# Nanobody variants against a cysteine-rich CPCC domain protein

The target was a cysteine-rich CPCC domain-containing protein from Burkholderiaceae, possibly a single domain of it: MDLEYQCNCCDYFTVDARGEWEICPVCFWEDDGFGLDDLDSWSGANHGLTLRQARANFARIGACCEAMRSKVLPVEERGRYRYVPRQV

The starting binder was a nanobody of 115 residues: QLQLVESGGGLVQAGGSMRLSCAASRNIDFYYMGWHRQAPGKQRELVAKIEDGETRYADSVKGRFTISRDNTKNTVYLQMNSLKVEDTAVYYCAALDNDTRELYWGQGTQVTVSS

Modelled complex:
């Protein structure tokens, strides 16, 4: 699958419209439309997480936060999406 | 089903102010609300959001625009100050039902900023 927009938490291309509150299936980040140029602002849609926190969580536990670990796409299934890691 | 109706748009001189309203057909206490805009020939872009009382703004409008809500009137506002010609666009209200995840859009209101 080749969706147009890259999730700002996990860097998989899982979003088909920016800023419309779509939930990324890979990491369960809710796309509020704010990106890597605003890593430290709190996201109301993500219950006060920042992108910096969420990206660190994804690297550590494979989800944007602990509460979403049981909901995320298993690692072995993520290959259906394009992935381009970004350095922040 | 939620209906959203924007109003308050029109013609305004650069440097001027305008307030947009988005009237909702039902209670919006548990909705995320936002404003987007679309200028001719451009993609729709985020302007502002209010989510559980937290407001955030696109960089291009920070310090000039303020989103607010009045839940007793089921209405969301966008106060636009220090308007620029580049703010000319159709402005759309958006609402997300936190429970059902359904996304609703208004039909839009035109804002034209003249120099």
């Amino acid at each position: 699958m080749d969706l147009e927009y890259q999730c700002n938490c996990c860097d998989y291309f899982t979003v088909d419209a920016r800023g419309e509150w779509e939930i990324c299936p890979v990491c369960f980040w809710e796309d509020d439309g704010f990106g890597l140029d605003d890593l430290d602002s709190w996201s109301g849609a993500n219950h006060g997480l920042t992108l910096r926190q969420a990206r660190a969580n994804f690297a550590r536990i494979g989800a944007c936060c602990e509460a979403m670990r049981s909901k995320v796409l298993p690692v072995e299934e993520r290959g259906r999406y394009r992935y381009v890691p970004r350095q922040v | 089903q939620l209906q959203l109706v924007e109003s308050g748009g029109g013609l305004v001189q650069a440097g001027g102010s305008m307030r947009l309203s988005c009237a909702a057909s039902r209670n919006i206490d548990f909705y995320y609300m936002g404003w987007h805009r679309q200028a001719p020939g451009k993609q729709r872009e985020l302007v502002a959001k209010i989510e559980d009382g937290e407001t955030r703004y696109a960089d291009s409008v920070k310090g000039r625009f303020t989103i607010s809500r009045d839940n007793t009137k089921n209405t969301v506002y966008l106060q636009m100050n220090s308007l620029k010609v580049e703010d000319t666009a159709v402005y759309y209200c958006a609402a997300l039902d936190n429970d059902t995840r359904e996304l609703y859009w208004g039909q839009g209101t035109q804002v034209t900023v003249s120099s």

The site consisted mostly of target loops, along with the strand residues Trp21, Ile23 and Glu30. The loops supplied the ring of Phe34, the backbone of Gly19, Gly44 and Ala45, and several acids, including Glu20, Asp32, Asp37 and Asp38. The nanobody met this surface with all three CDRs and part of its framework.

Every structure and every effect on binding was computed, not measured. Each candidate carried one or two swaps and was compared with the parent, the best design up to that point. Residues were numbered sequentially along each chain, without an antibody scheme.

1. G34I/L103D was far inferior to the parent by the score. In CDR3, the binder's Leu103 had rested against target Glu20 and Trp21, while Gly34 in CDR1 had only grazed that tryptophan. The candidate could not be placed reliably on the target, so its new contacts were unknown. Aspartate probably fitted poorly beside an acid and an aromatic ring, but the added bulk of isoleucine could also have been responsible.

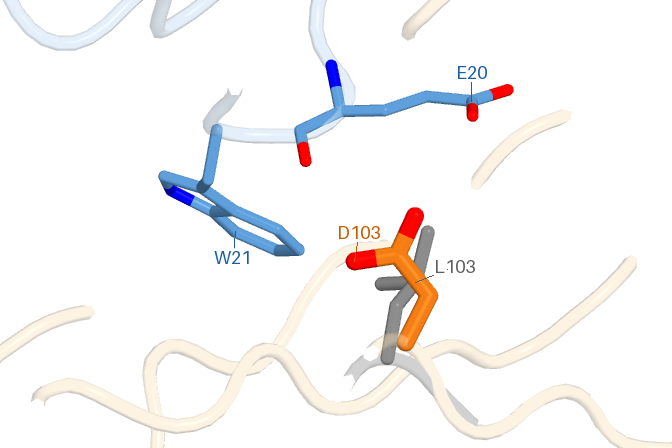
L103D is overlaid on the parent's pose near target Glu20 and Trp21, with the old side chain gray, the new one orange and target residues blue. Only one of the repeated predictions is pictured each time, with dashes for its possible hydrogen bonds; the discussion ignores those that don't recur across predictions.

2. With Y32R/E54V, the score put the candidate far below the parent. The binder's Tyr32, in CDR1, had lain against target Trp21 and Ala45. Its Glu54, in CDR2, had touched target Trp42 and hydrogen-bonded to the backbone of Gly44. No dependable complex emerged, and this pair alone could not separate the loss of a ring from the loss of an acid.

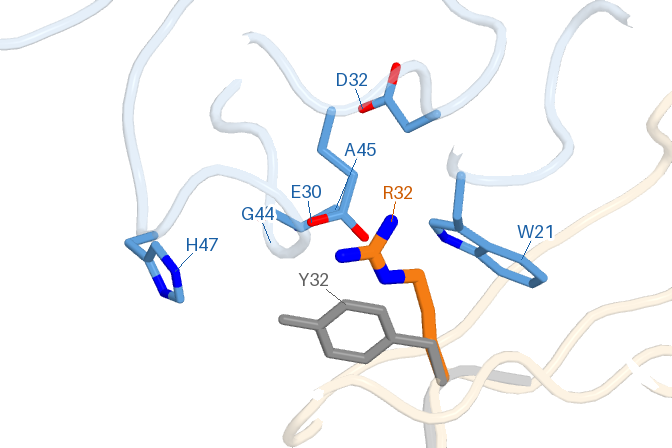
Y32R is overlaid on the parent's pose among target Trp21, Glu30, Asp32 and Ala45.

3. The single swap R101N proved far inferior. From CDR3, the binder's Arg101 had formed a salt bridge with target Glu30, leaned on Ile23 and hydrogen-bonded to the backbone of Trp21. The new binding geometry was uncertain, but asparagine, being short and neutral, presumably lacked both the reach and the charge to take over those roles.

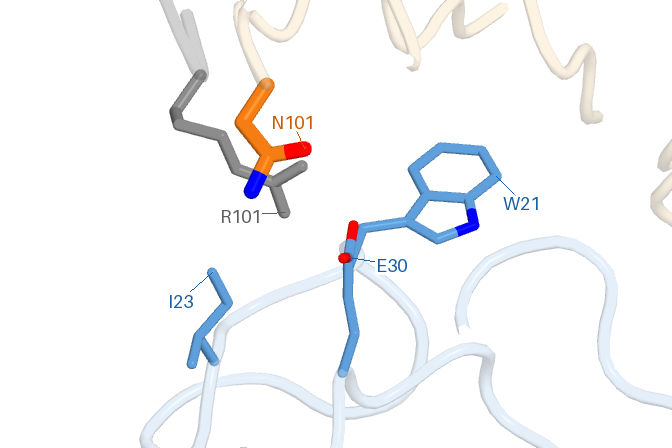
R101N is shown with target Trp21, Ile23 and Glu30.

4. K49M/R56N changed two CDR2 residues and was inferior by a wide margin. The binder's Lys49 had donated hydrogen bonds to the backbone of target Gly19 and Asp32 while lying against Trp21. Its Arg56 had paired with target Asp32 and Asp38 and rested on Phe34. Removing two positive charges from this acidic patch was a plausible cause, although no trustworthy model was available to apportion the loss.

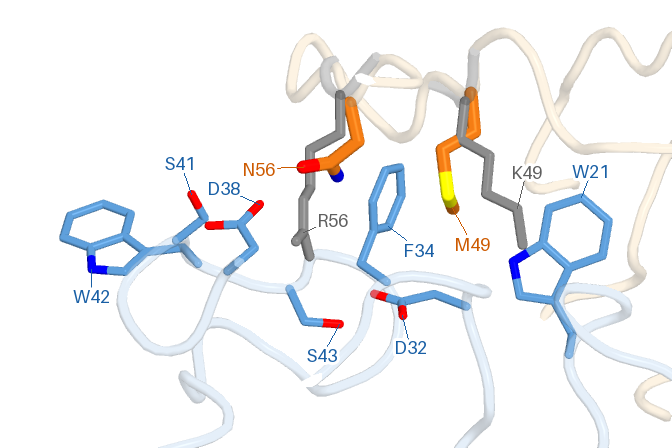
K49M/R56N is superimposed on the parent's pose with target Trp21, Asp32, Phe34 and Asp38.

5. Y57Q/R101Y came out far inferior by the score. The binder's Tyr57, in CDR2, had only skimmed target Phe34, whereas Arg101 had engaged target Trp21, Ile23 and Glu30. Tyrosine at 101 offered bulk and a hydroxyl but no charge for the salt bridge. The candidate's placement was unresolved, and although the result echoed R101N, a cost from the glutamine could not be excluded.

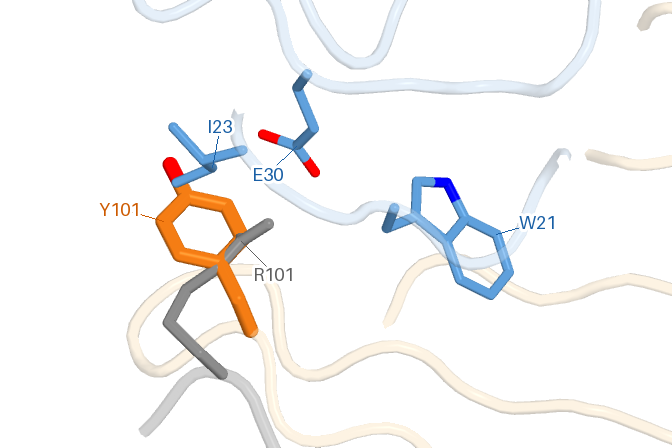
R101Y is overlaid on the parent's pose beside target Trp21, Ile23 and Glu30.

6. Y32R on its own was far inferior to the parent. The binder's ring against target Trp21 and Ala45 gave way to a flexible, charged side chain, and the prediction no longer settled on a clear complex. This suggested that the local need for packing mattered more here than any attraction between arginine and the target's many acids.

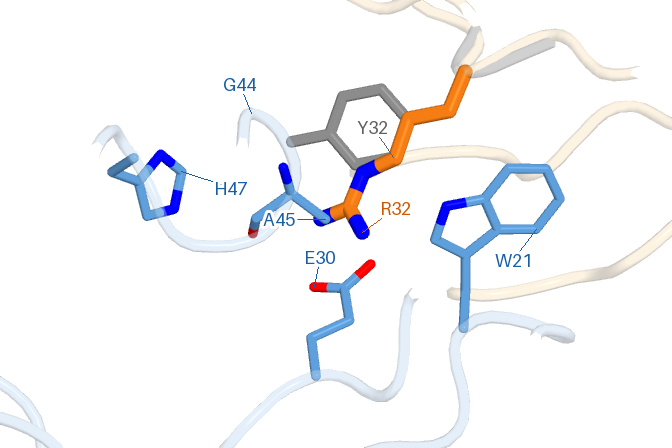
Y32R is superimposed on the parent's pose near target Trp21, Gly44, Ala45 and His47.

7. For Y32R/R101G, the outcome was a large drop by the score. The binder gave up two partners of target Trp21, the tyrosine that lay against it and the arginine that bonded to its backbone. Glycine also left nothing to pair with target Glu30 and may have loosened CDR3. No reliable new contacts could be read, and Y32R had already been enough for a large loss.

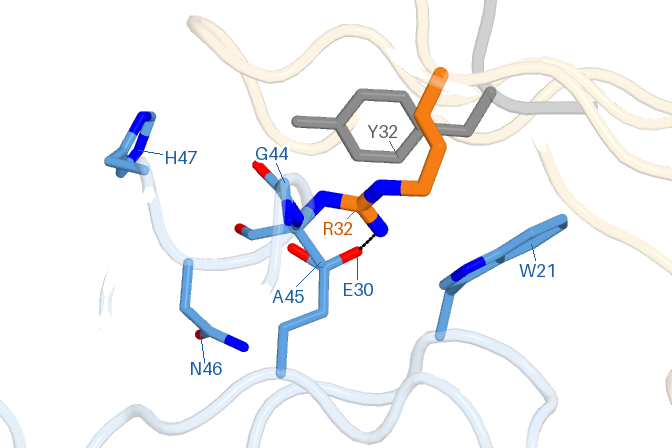
Y32R is shown with target Trp21, Glu30, Gly44 and Ala45.

8. Y32D was also far inferior. Aspartate was probably too short to replace the binder's ring against target Trp21 and Ala45, and it brought negative charge to an acidic surface. Its position in the complex remained uncertain. Since both charges had fared badly at 32, the simplest inference was that the tyrosine's packing had been missed.

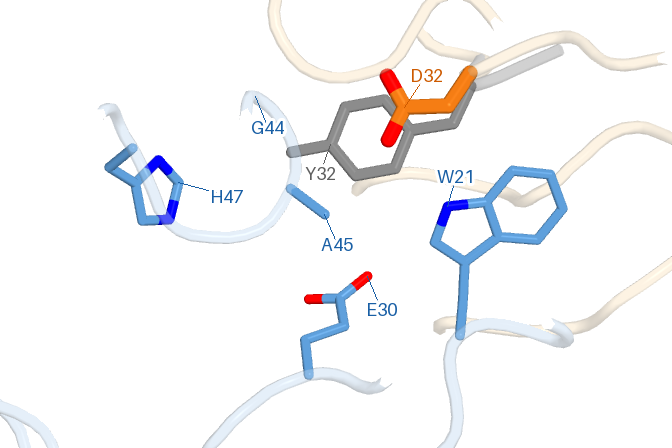
Y32D is overlaid on the parent's pose with target Trp21, Glu30 and Ala45.

9. The score ranked Y32F/R56S as far inferior to the parent. Phenylalanine kept a ring for target Trp21 and dropped only the hydroxyl, while serine could not reproduce the salt bridges from the binder's Arg56 to target Asp32 and Asp38. The second swap was the larger chemical change, but with no credible complex and neither swap tested alone, the hydroxyl's value stayed an open question.

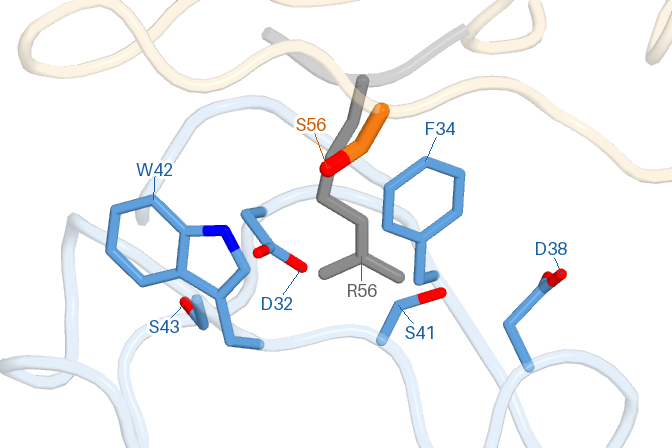
R56S is shown among target Asp32, Phe34, Asp38 and Ser41.

10. E51T/Y57I, both in CDR2, was inferior by a large margin. The binder's Glu51 had sat near the like charge of target Asp32, yet it had hydrogen-bonded to Trp21 and the Ala45 backbone and fitted against Gly44 and Ala45. The shorter threonine may have failed to reach those partners. The candidate had no well-defined placement, and the swap at 57, on the fringe of target Phe34, could have contributed.

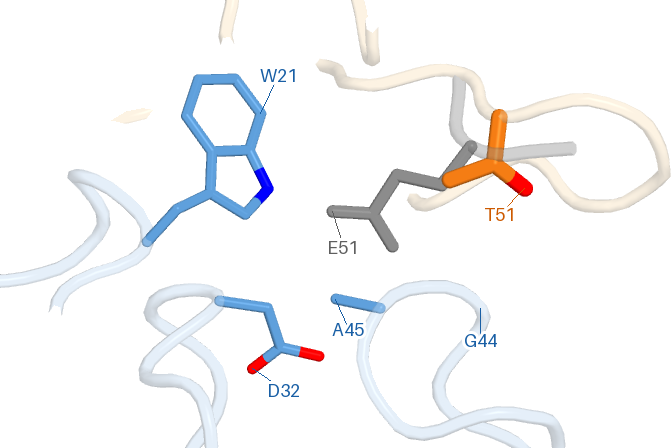
E51T is superimposed on the parent's pose beside target Trp21, Asp32, Gly44 and Ala45.

11. E54V/R56M was superior by the score and became the parent. At binder position 54, the contact with target Trp42 and the hydrogen bond to Gly44 gave way to valine resting on Phe34. Methionine at 56 lost the salt bridges but lay along target Asp32, Gly33 and Phe34. Elsewhere, the binder's Lys62 gained a salt bridge to target Asp37, its Tyr32 reached target Gly44, and its Glu51 shifted its packing from target Ala45 to Asp32. The binder's Leu46 and Leu103 lost touch with target Phe34 and Glu20, respectively. Nonpolar packing around Phe34 may have helped, but a gain for the pair did not mean that each swap was useful.

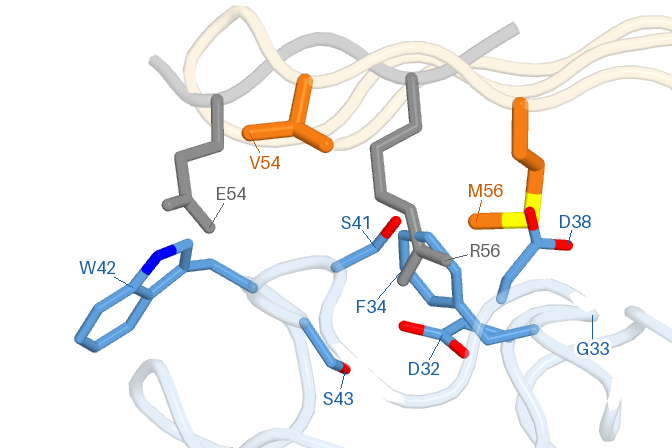
E54V/R56M is shown with target Asp32, Gly33, Phe34, Asp38 and Trp42.

12. E51R/M56F was far inferior to this new parent. The binder's Glu51 had been hydrogen-bonding to target Trp21 and the backbone of Gly44 and Ala45. Arginine offered a charge complementary to target Asp32, but it could not accept hydrogen bonds as glutamate had. Rigid phenylalanine might also have fitted poorly where methionine had followed target Asp32 through Phe34. The modelled complex was too uncertain to distinguish these explanations.

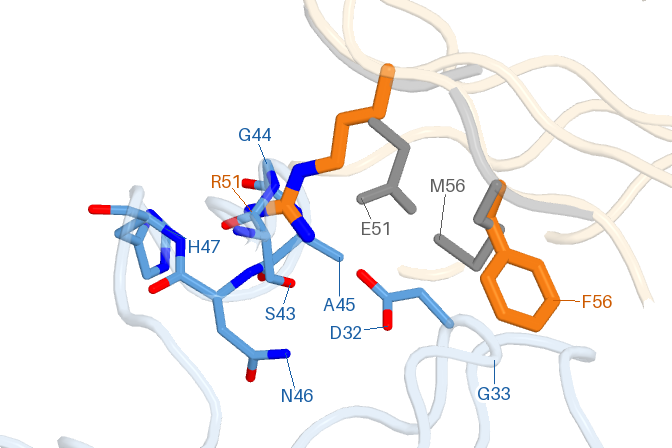
E51R/M56F is overlaid on the parent's pose near target Asp32, Gly33, Gly44 and Ala45.

13. Y32R/D52N fell far below the parent by the score. In that parent, the binder's Tyr32 had touched target Trp21, Gly44 and Ala45 and hydrogen-bonded to the Gly44 backbone, while Asp52 in CDR2 had scarcely reached Gly44. No convincing arrangement was found for the candidate. The result matched the earlier losses with arginine at 32 and said little about asparagine at 52.

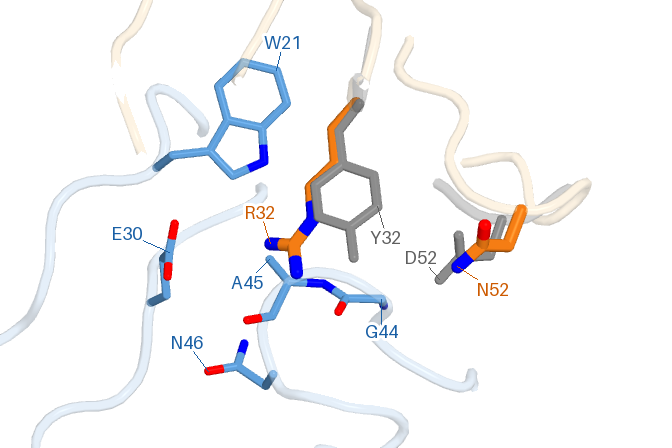
Y32R/D52N is superimposed on the parent's pose with target Trp21, Gly44 and Ala45.

14. K49N/R101G gave a far inferior candidate. The binder's Lys49 had bonded to the backbone of target Gly19 and Asp32, and its Arg101 had held the salt bridge to target Glu30. Both replacements were shorter and uncharged, which probably cost those interactions, though the new contacts could not be established. The share due to position 49 was unknown.

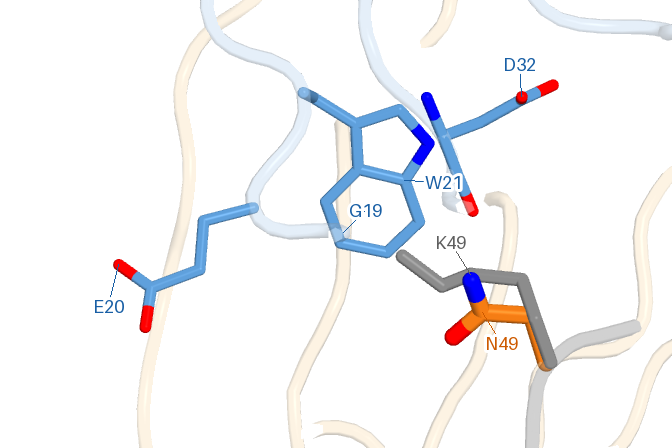
K49N is overlaid on the parent's pose beside target Gly19, Glu20, Trp21 and Asp32.

15. M56R was superior by the score and was carried forward. Arginine recovered the salt bridges with target Asp32 and Asp38 while still lying against Phe34, so it appeared to serve both the charged and the nonpolar parts of this patch. The binder's Leu46 and Lys49 also gained contact with target Phe34, and its Glu51 with target Ala45. In exchange, the binder's Tyr32 let go of target Gly44, and its Arg44 lost a salt bridge to target Glu20. This parent differed from the start only by E54V, which isolated valine as beneficial. Val54 now rested on target Gly44, and removing an acid near an acidic surface was one plausible reason for its advantage.

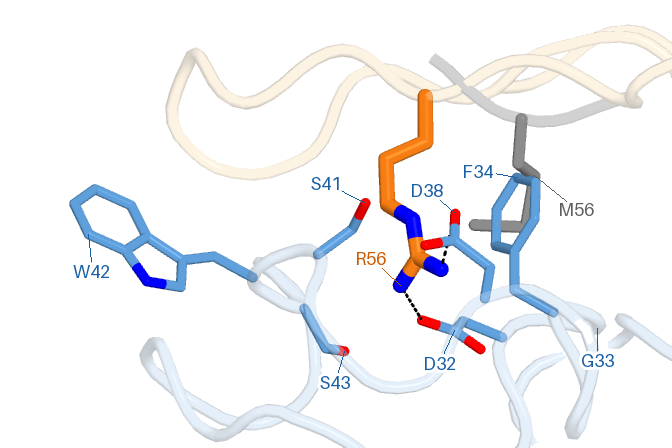
M56R is shown among target Asp32, Gly33, Phe34 and Asp38.

16. With K49E/V54I, the candidate was inferior by a wide margin. The binder's Lys49 had touched target Trp21, Asp32 and Phe34 and donated hydrogen bonds to the backbone of Gly19 and Asp32. Glutamate could not donate those bonds and was probably repelled by target Asp32. Isoleucine was a milder change from the valine against target Gly44, but without a reliable structure, crowding there could not be ruled out.

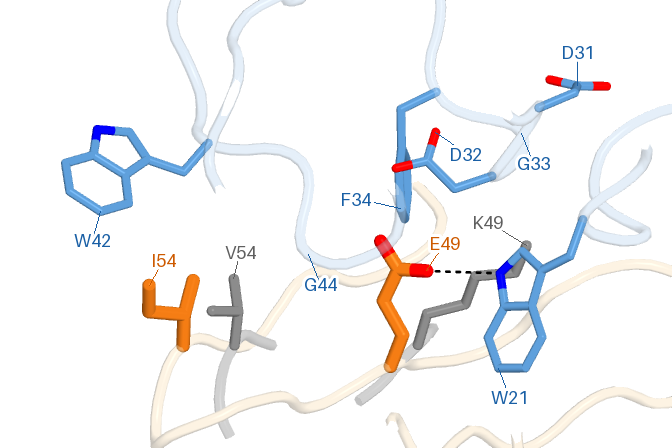
K49E/V54I is superimposed on the parent's pose with target Trp21, Asp32, Phe34 and Gly44.

17. Y57F/A58I was superior to the parent by the score, and both swaps were kept. These CDR2 positions only brushed target Phe34, before and after the change, and the binder's Lys49 lost its packing against target Asp32 while keeping the backbone hydrogen bond. Both new side chains were more hydrophobic, but the contacts did not explain the gain, and neither swap could be credited alone.

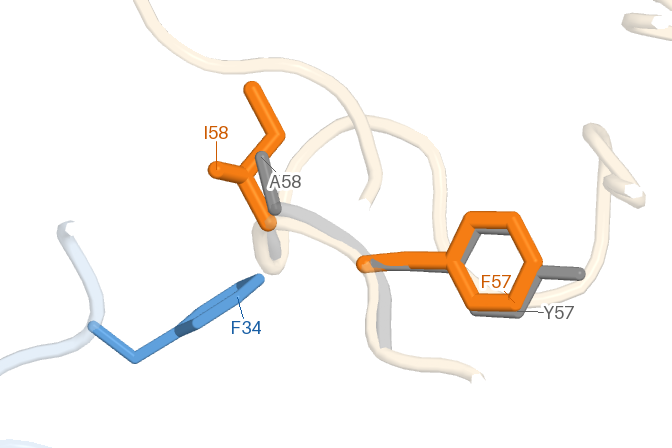
Y57F/A58I is shown with target Phe34.

The best design was candidate 17, which carried E54V/Y57F/A58I, had a confidently predicted interface and was far superior to the start by the score: QLQLVESGGGLVQAGGSMRLSCAASRNIDFYYMGWHRQAPGKQRELVAKIEDGVTRFIDSVKGRFTISRDNTKNTVYLQMNSLKVEDTAVYYCAALDNDTRELYWGQGTQVTVSS

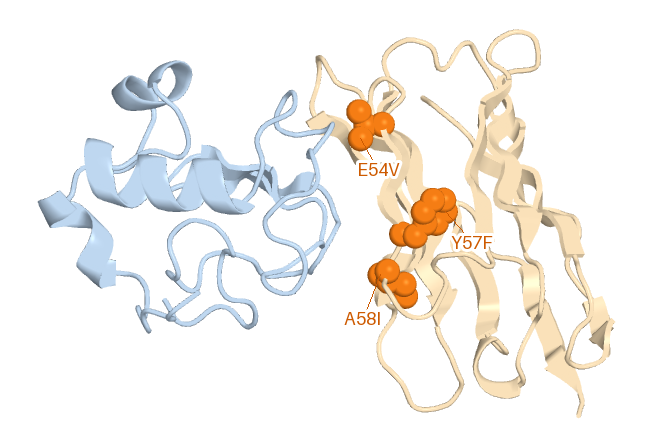
The whole final complex is shown with the target pale blue, the binder pale orange and the side chains that differ from the start as orange spheres.

The predictions favored a binder that surrounded target Trp21 with aromatic and aliphatic side chains: Tyr32 from CDR1, and Ala94, Leu96 and Leu103 from CDR3. The framework extended that packing, with His36 on target Gly19, Trp105 on target Glu20, and Leu46 on target Gly33 and Phe34.

Around this core, they favored long, positive side chains with specific partners. The binder's Arg101 paired with target Glu30, its Arg56 paired with target Asp32 and Asp38, and its Lys49 bonded to the target backbone. Single swaps supported Tyr32, Arg56 and Arg101, whereas the case for Lys49 and the hydrogen-bonding Glu51 rested on paired swaps and modelled contacts. Valine was preferred to glutamate at binder position 54, and Phe57 with Ile58 was favored as a pair.

The changes to avoid, by these predictions, were a charge in place of the binder's Tyr32 and the loss of arginine at 56 or 101. With less certainty, so were an acid at 49 or 103 and the replacement of Glu51. Acidic as the target was, positive charge was favored where it met a suitable partner and left the packing around Trp21 intact.